Tuning a minibinder against a Luteipulveratus histidine phosphatase family protein

The starting design is a 92-residue minibinder that lays its third strand alongside a strand of its target, a histidine phosphatase family protein from Luteipulveratus. All structures here are models, and every effect on binding is computed from them rather than measured.

Target sequence: MTADVLIIQHAEKCAESGDPDLTERGCQQADALAERLVSARPVLLLTSPRLRAVRTADVIGAATGLDATVVDELRERSSWPGPDELPEEEFLSDWRQSCRDRAFRPRIGDSSLATAERMIRVMRSAARRAEHGPAVLVTHSGATVDLLRDLVGDRQLEHRYPGAVESGLPGTAVTHVAVTPTDDVRVVSIGDVGHLTEALVSGHLPDEVAIGRLP

Starting binder: MKAFVEVDKDENSGEWYAEAILYDDGDPDNILNFNLEFKADASVDEIAEKFIEKIKEFKDIKIDEEKVRKKLKKGLKEAIKEVKKERKRRKR

The predicted pose of the binder on its target:
Amino acid sequence: MTADVLIIQHAEKCAESGDPDLTERGCQQADALAERLVSARPVLLLTSPRLRAVRTADVIGAATGLDATVVDELRERSSWPGPDELPEEEFLSDWRQSCRDRAFRPRIGDSSLATAERMIRVMRSAARRAEHGPAVLVTHSGATVDLLRDLVGDRQLEHRYPGAVESGLPGTAVTHVAVTPTDDVRVVSIGDVGHLTEALVSGHLPDEVAIGRLP
Amino acid sequence: MKAFVEVDKDENSGEWYAEAILYDDGDPDNILNFNLEFKADASVDEIAEKFIEKIKEFKDIKIDEEKVRKKLKKGLKEAIKEVKKERKRRKR
């Protein structure tokens, strides 16, 4: 039986390093997402261990009646640990290098290829467990993009969602895939924010990411 | 409909596998990713027909089977040739 898997970018987080909580806007994004997901009648809810993902998943769980399960493989490609462990510019430099070279292993975290490999495993496992309703995976922008680079290739990803590799996906964006019992995949939509008002989406991705791309 | 095909060998299982990504630039929805294993002696025609069968399982997707088959066969031939060439280089 083909299973629907909804891959969710966590809601907007605060700017601090480490493991920050959601912003007020992030909480509003999570509420709107949860309202949308009730209608989809999900049967499985998995989340990254990071606070921002757990908080987003908690809002979904409260609305849908599901208990979220933490799955380590849903973690971000790389999470900035703070300036004492790695200067921000060096973290951003590694992040940009991971975007350019999928095999590059950053000082903190995983390569793009390794991230995609674990995300594919989770996607397939969730699909096999999701009977008669979608699975919901709350994860991160980098991890979702790394998965999509494997599923559709860079050219099609850039065509369908310009800038995703470099700038990621907006908070609570929904990427919808359908997975068959033989692990074939249909990418139905990428980064959908139809549940958000323009005010909740109209903010651009963080300027830090955009600034760091200049030569 | 366009097709991008990759082929490789799973060193753990010893089986060959093929991945085909199918898309249409004029259709913003639905990018298909198919995977299958095949034995080293499988013909390109047999592998391509298996991909066509997988596509047809999606009842709402219409394809020109002849055009897609031709593109899959071309992609498979090129991918198999390249993988075999690379493996010979590594063993020398």

The strands pair through backbone hydrogen bonds from binder I31 and N33 to target V187 and V185. On one side, binder I21, Y23 and I31 rest against a helical patch made of target V152, Q156 and R160. On the other, binder F58 lies against target T180 and R186, while binder K54 and D60 form salt bridges with target D184 and R186, respectively. Each mutant is built on the running best and compared with it.

What does K54->Y do in the binder's first helix? Predicted binding is sharply reduced. The lysine lay against target D184 and paired with its negative charge, which a neutral tyrosine cannot do. Losing that salt bridge is a plausible cause, though the mutant cannot be placed reliably enough to read its contacts.

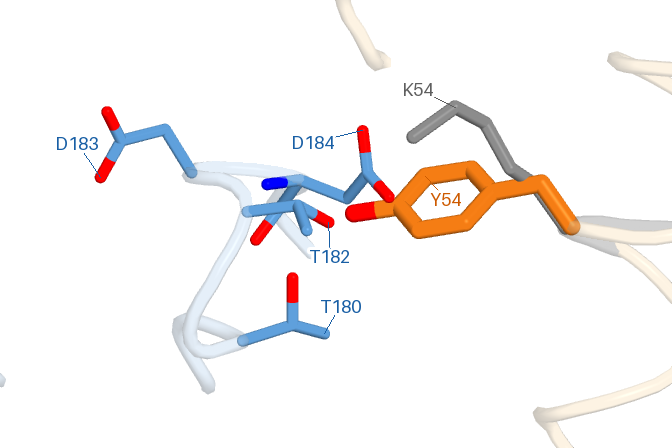
Binder K54->Y overlaid on the earlier pose near target T182 and D184, with the old side chain gray, the new one orange and target residues blue. These views use one predicted model apiece and draw its polar contacts as dashes; the text goes by what most predictions agree on, which may be fewer bonds.

How about E19->F + N30->S + F34->L, on the second and third strands? Predicted binding is unchanged, and the starting design stays. Binder E19 only grazed target D150, and phenylalanine finds no lasting partner there. Serine keeps the asparagine's hydrogen bond to target R186 and also leans on it, while leucine takes over the contact with target D184. Binder F58 and E57 now sit near that aspartate too, the latter bringing a like charge.

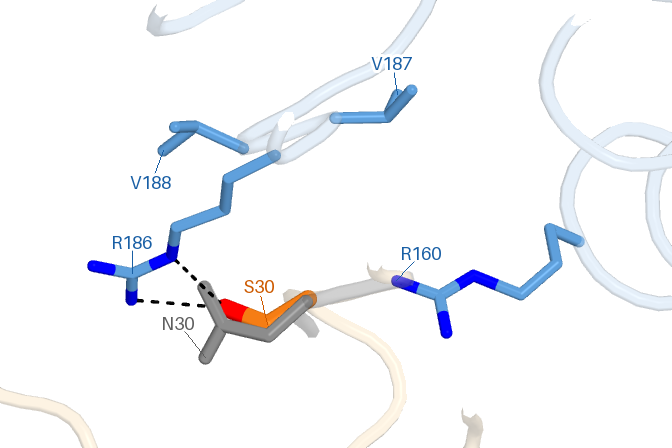
Binder N30->S beside target R160, R186 and V187.

What comes of D27->P + N33->I + F58->W, in two loops and the pairing strand? This mutant is a poorer predicted binder, and its placement is uncertain. Before, the backbone of binder D27 bonded to target R160, and binder N33 bonded to the backbone of target L151. Isoleucine has no polar side chain to offer, proline restricts a loop, and tryptophan needs more room than phenylalanine against target T180 and R186. Any of these could contribute.

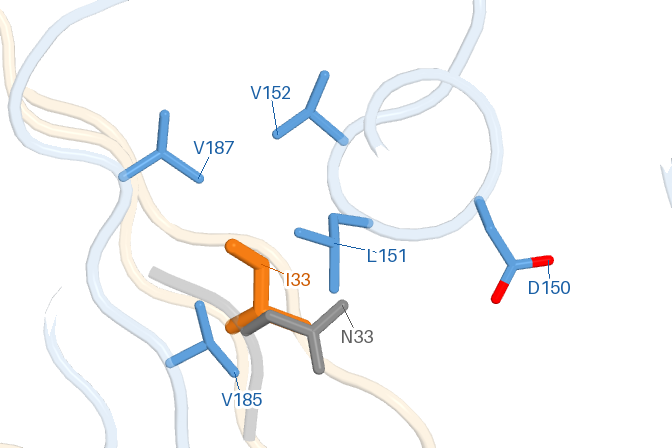
Binder N33->I near target L151, V152 and V185.

And F34->L alone, on the third strand? Predicted binding is improved, making this the running best. Both side chains lie against target D184, so the contacts do not explain the gain. A smaller hydrophobic residue may simply fit better, with its benefit masked by the two companion substitutions earlier.

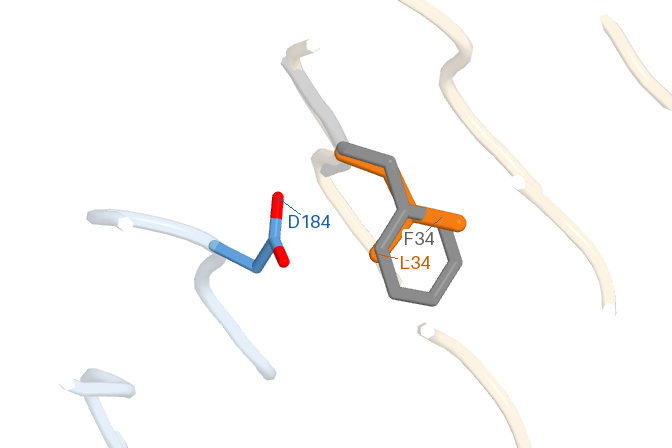
Binder F34->L next to target D184.

How does I21->S + D29->V + I31->Y fare, across the second and third strands and the loop between them? It is strongly disfavored by the calculation. Binder S21 loses the isoleucine's contact with target V152. Binder Y31 keeps the strand pairing and reaches target Q156, and binder V29 makes a backbone hydrogen bond to target R160, which the aspartate only brushed. These additions may not repay the lost hydrophobic contact or the cost of fitting a bulky ring.

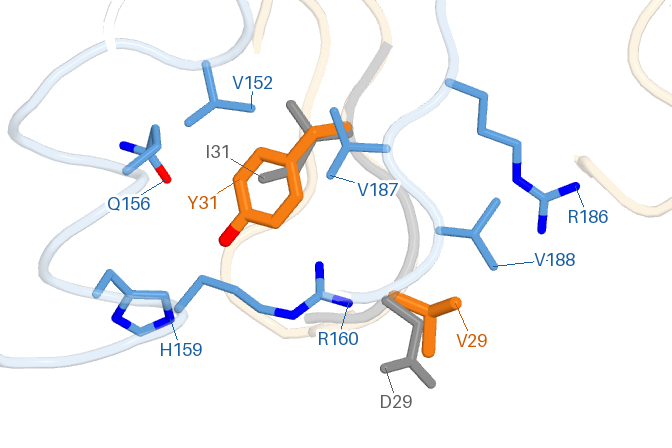
Binder I31->Y + D29->V among target V152, Q156, R160 and V187.

What if the pairing strand takes I31->Q + N33->H + N35->H? The mutant is predicted to bind much worse, and no dependable bound arrangement emerges. The original residues made backbone hydrogen bonds with target V187, V185 and D184. Glutamine puts a polar group where isoleucine covered target V152, and the histidines add bulk, so together they may unsettle the pairing.

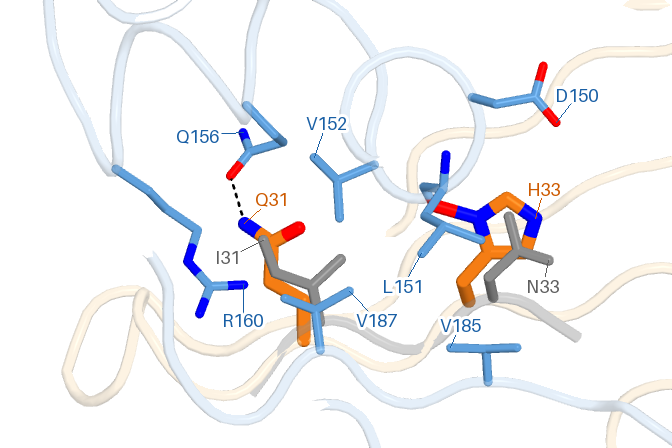
Binder I31->Q + N33->H facing target L151, V152, V185 and V187.

Where does I31->V + L32->M + F58->Y lead, in that strand and the loop after the first helix? It is predicted to destabilize the complex substantially. Binder V31 still touches target V152 but loses target R160 and the backbone bond to V187. Methionine, like leucine, rests on target R186. Binder Y58 gains a hydrogen bond to target D184 while leaving T180 and R186. Chemically similar replacements seem to loosen both sides of the interface, though their effects cannot be separated.

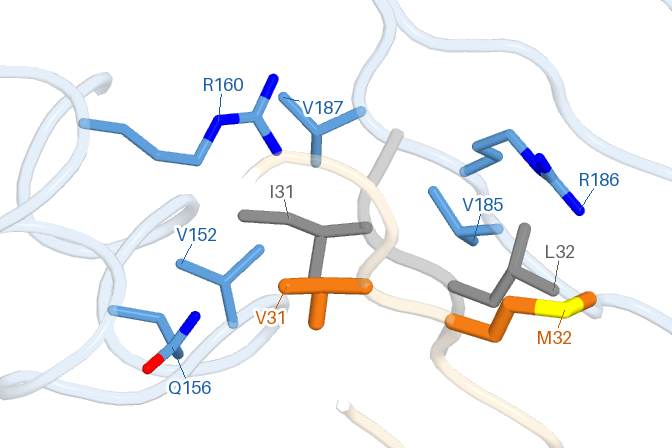
Binder I31->V + L32->M with target V152, R160, R186 and V187.

Does E57->D, in the first helix, make a difference? Predicted binding stays about level, and the substitution is not kept. The side chain shortens but retains its charge, and neither version holds a steady contact with the target.

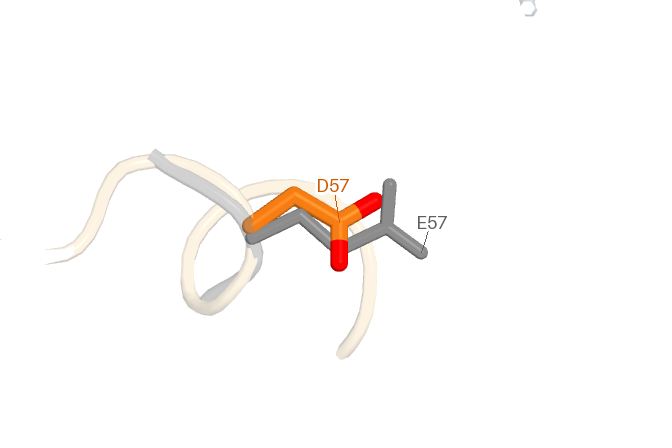
Binder E57->D, with no target residue near enough to draw.

What about reversing a charge on the second strand with E19->K? The calculation has no clear preference, so the running best stands. Lysine could in principle pair with target D150, which the glutamate skimmed, but it forms no lasting contact.

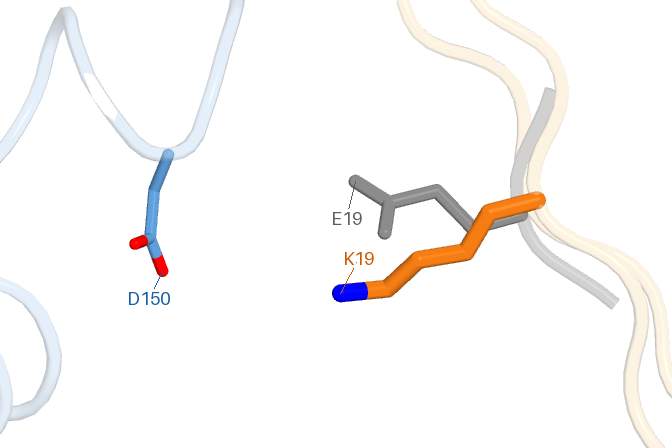
Binder E19->K near target D150.

What happens with E19->K + D29->P + N30->V, which also alters the entrance to the third strand? This is a better predicted binder, and all three substitutions carry forward. Binder K19 still has no steady partner, P29 touches the target only lightly, as the aspartate did, and V30 gives up the hydrogen bond to target R186. Binder P28 also loses its hold on target R160. In exchange, binder I31 settles against target V187, and binder F58 reaches target T2 and A178. Since E19->K alone changed little, a stiffer loop from proline and valine's preference for strands may be helping to seat the binder.

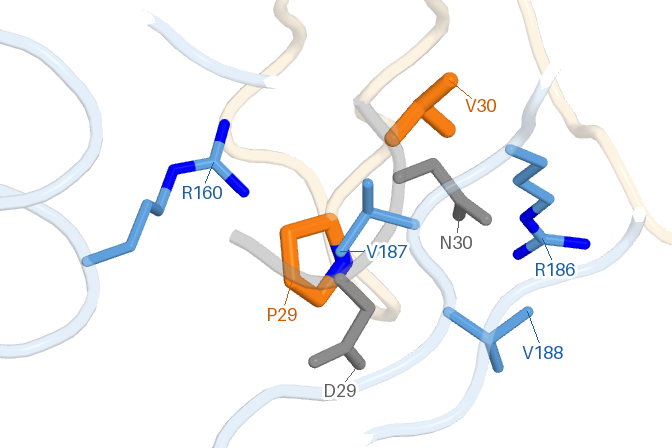
Binder D29->P + N30->V near target R160, R186 and V187.

How does F4->H + K9->Y + E57->D play out, in the first strand and first helix? It is predicted to stabilize the complex and becomes the running best. Binder positions 4 and 9 have no steady target contact before or after, and position 57 keeps a negative charge near target D184. A hydrogen bond appears between the backbone of binder K59 and target R186. The effect may be indirect, as the substituted residues' own contacts do not account for it.

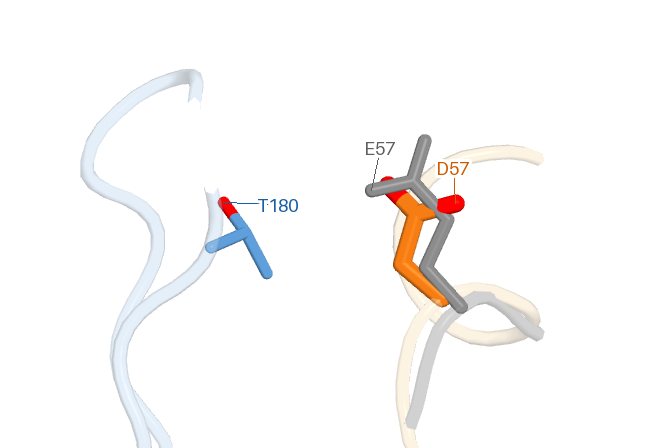
Binder E57->D with target T180.

What is the effect of D25->E + I31->D + F58->M, in two loops and the pairing strand? Predicted binding falls steeply. Binder E25 keeps a hydrogen bond to target H159 but loses the salt bridge to R160. Binder D31 forms its own bridge to that arginine, yet abandons target V152, as does binder Y23. Binder M58 retains little of the ring's broad contact. The new charge pair appears to be poor compensation for so much lost packing.

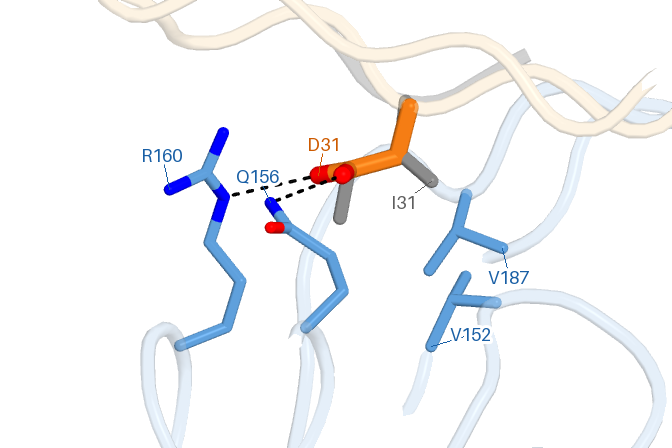
Binder I31->D amid target V152, Q156, R160 and V187.

And D24->E + I31->K + N35->D, on the second and third strands? The mutant is a far poorer predicted binder, with no trustworthy placement. The backbones of binder D24 and N35 had bonded to target R160 and D184, while binder I31 covered target V152, R160 and V187. In that arrangement, the new lysine would sit by an arginine and the new aspartate by another aspartate, so repulsion may add to the loss of hydrophobic contact.

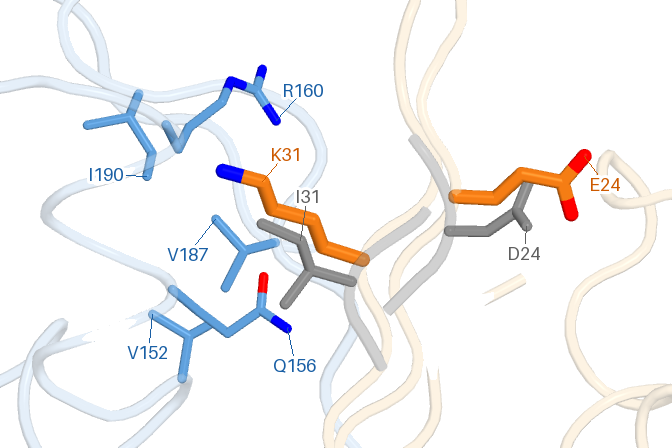
Binder I31->K + D24->E near target V152, R160 and V187.

What does the loop substitution F58->M do by itself? Predicted binding is reduced. The phenylalanine spanned target T2, A178, T180 and D184 through R186, whereas methionine merely brushes T180 and D184. Binder K59 also loses its bond to target R186. A flexible chain apparently cannot replace the flat ring. The drop is smaller than when D25->E + I31->D came with it, suggesting that pair carried a cost of its own.

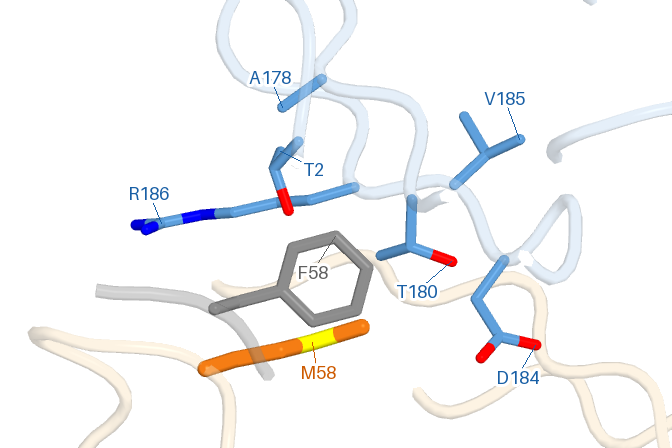
Binder F58->M against target T2, A178, T180, D184 and R186.

How does Y23->H fare on the second strand? It is disfavored by the calculation. Tyrosine lay against target V152 and Q156 and hydrogen-bonded to the V152 backbone. Histidine touches and bonds to target Q156 but loses V152, probably because it is shorter. Other contacts shift both ways: binder I21 picks up target V152, while binder F58 slips off target T2 and A178.

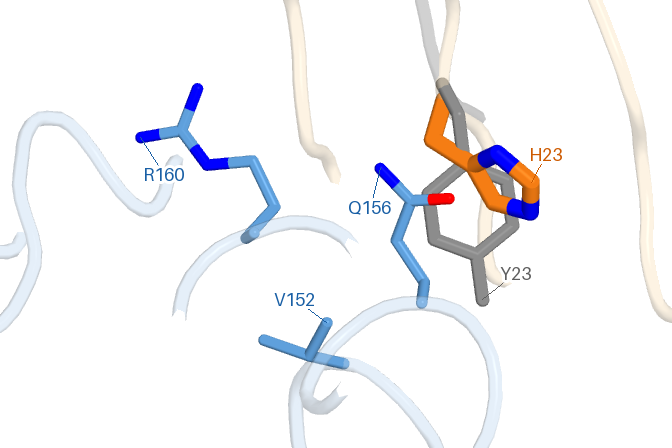
Binder Y23->H beside target V152, Q156 and R160.

The best design overall carries F4->H + K9->Y + E19->K + D29->P + N30->V + F34->L + E57->D. It is predicted to bind far better than the start, with a confidently modelled interface.

Final binder: MKAHVEVDYDENSGEWYAKAILYDDGDPPVILNLNLEFKADASVDEIAEKFIEKIKDFKDIKIDEEKVRKKLKKGLKEAIKEVKKERKRRKR

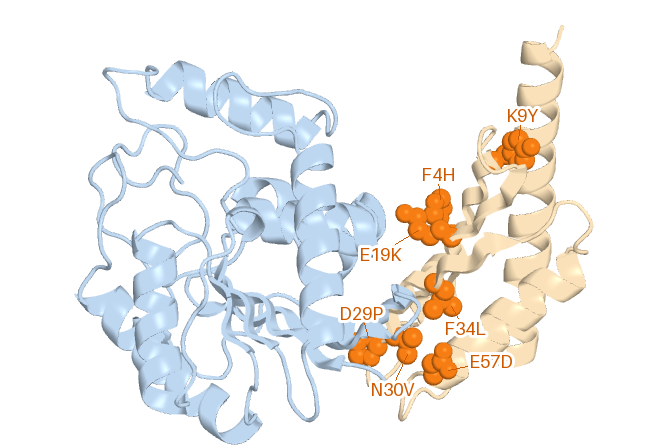
The final complex, with the target pale blue, the binder pale orange and side chains that differ from the start as orange spheres.

For this target, the predictions favor a binder strand paired with target V185 and V187, with isoleucine at binder position 31 covering target V152 and asparagine at 33 bonding to the target L151 backbone. Around that strand, they favor binder Y23 reaching target V152, binder F58 spread over the surface around target T180 and R186, and a positive K54 and aliphatic L34 on the binder beside target D184. Binder D25 supplies a negative partner for target R160.

The predictions argue against giving up the binder's K54 salt bridge, shortening its Y23 or removing its F58 ring. Every mutant that replaced binder I31 was also predicted to bind far worse, although each carried other substitutions. The predicted gains came from leaving these anchors in place and adjusting other parts of the binder.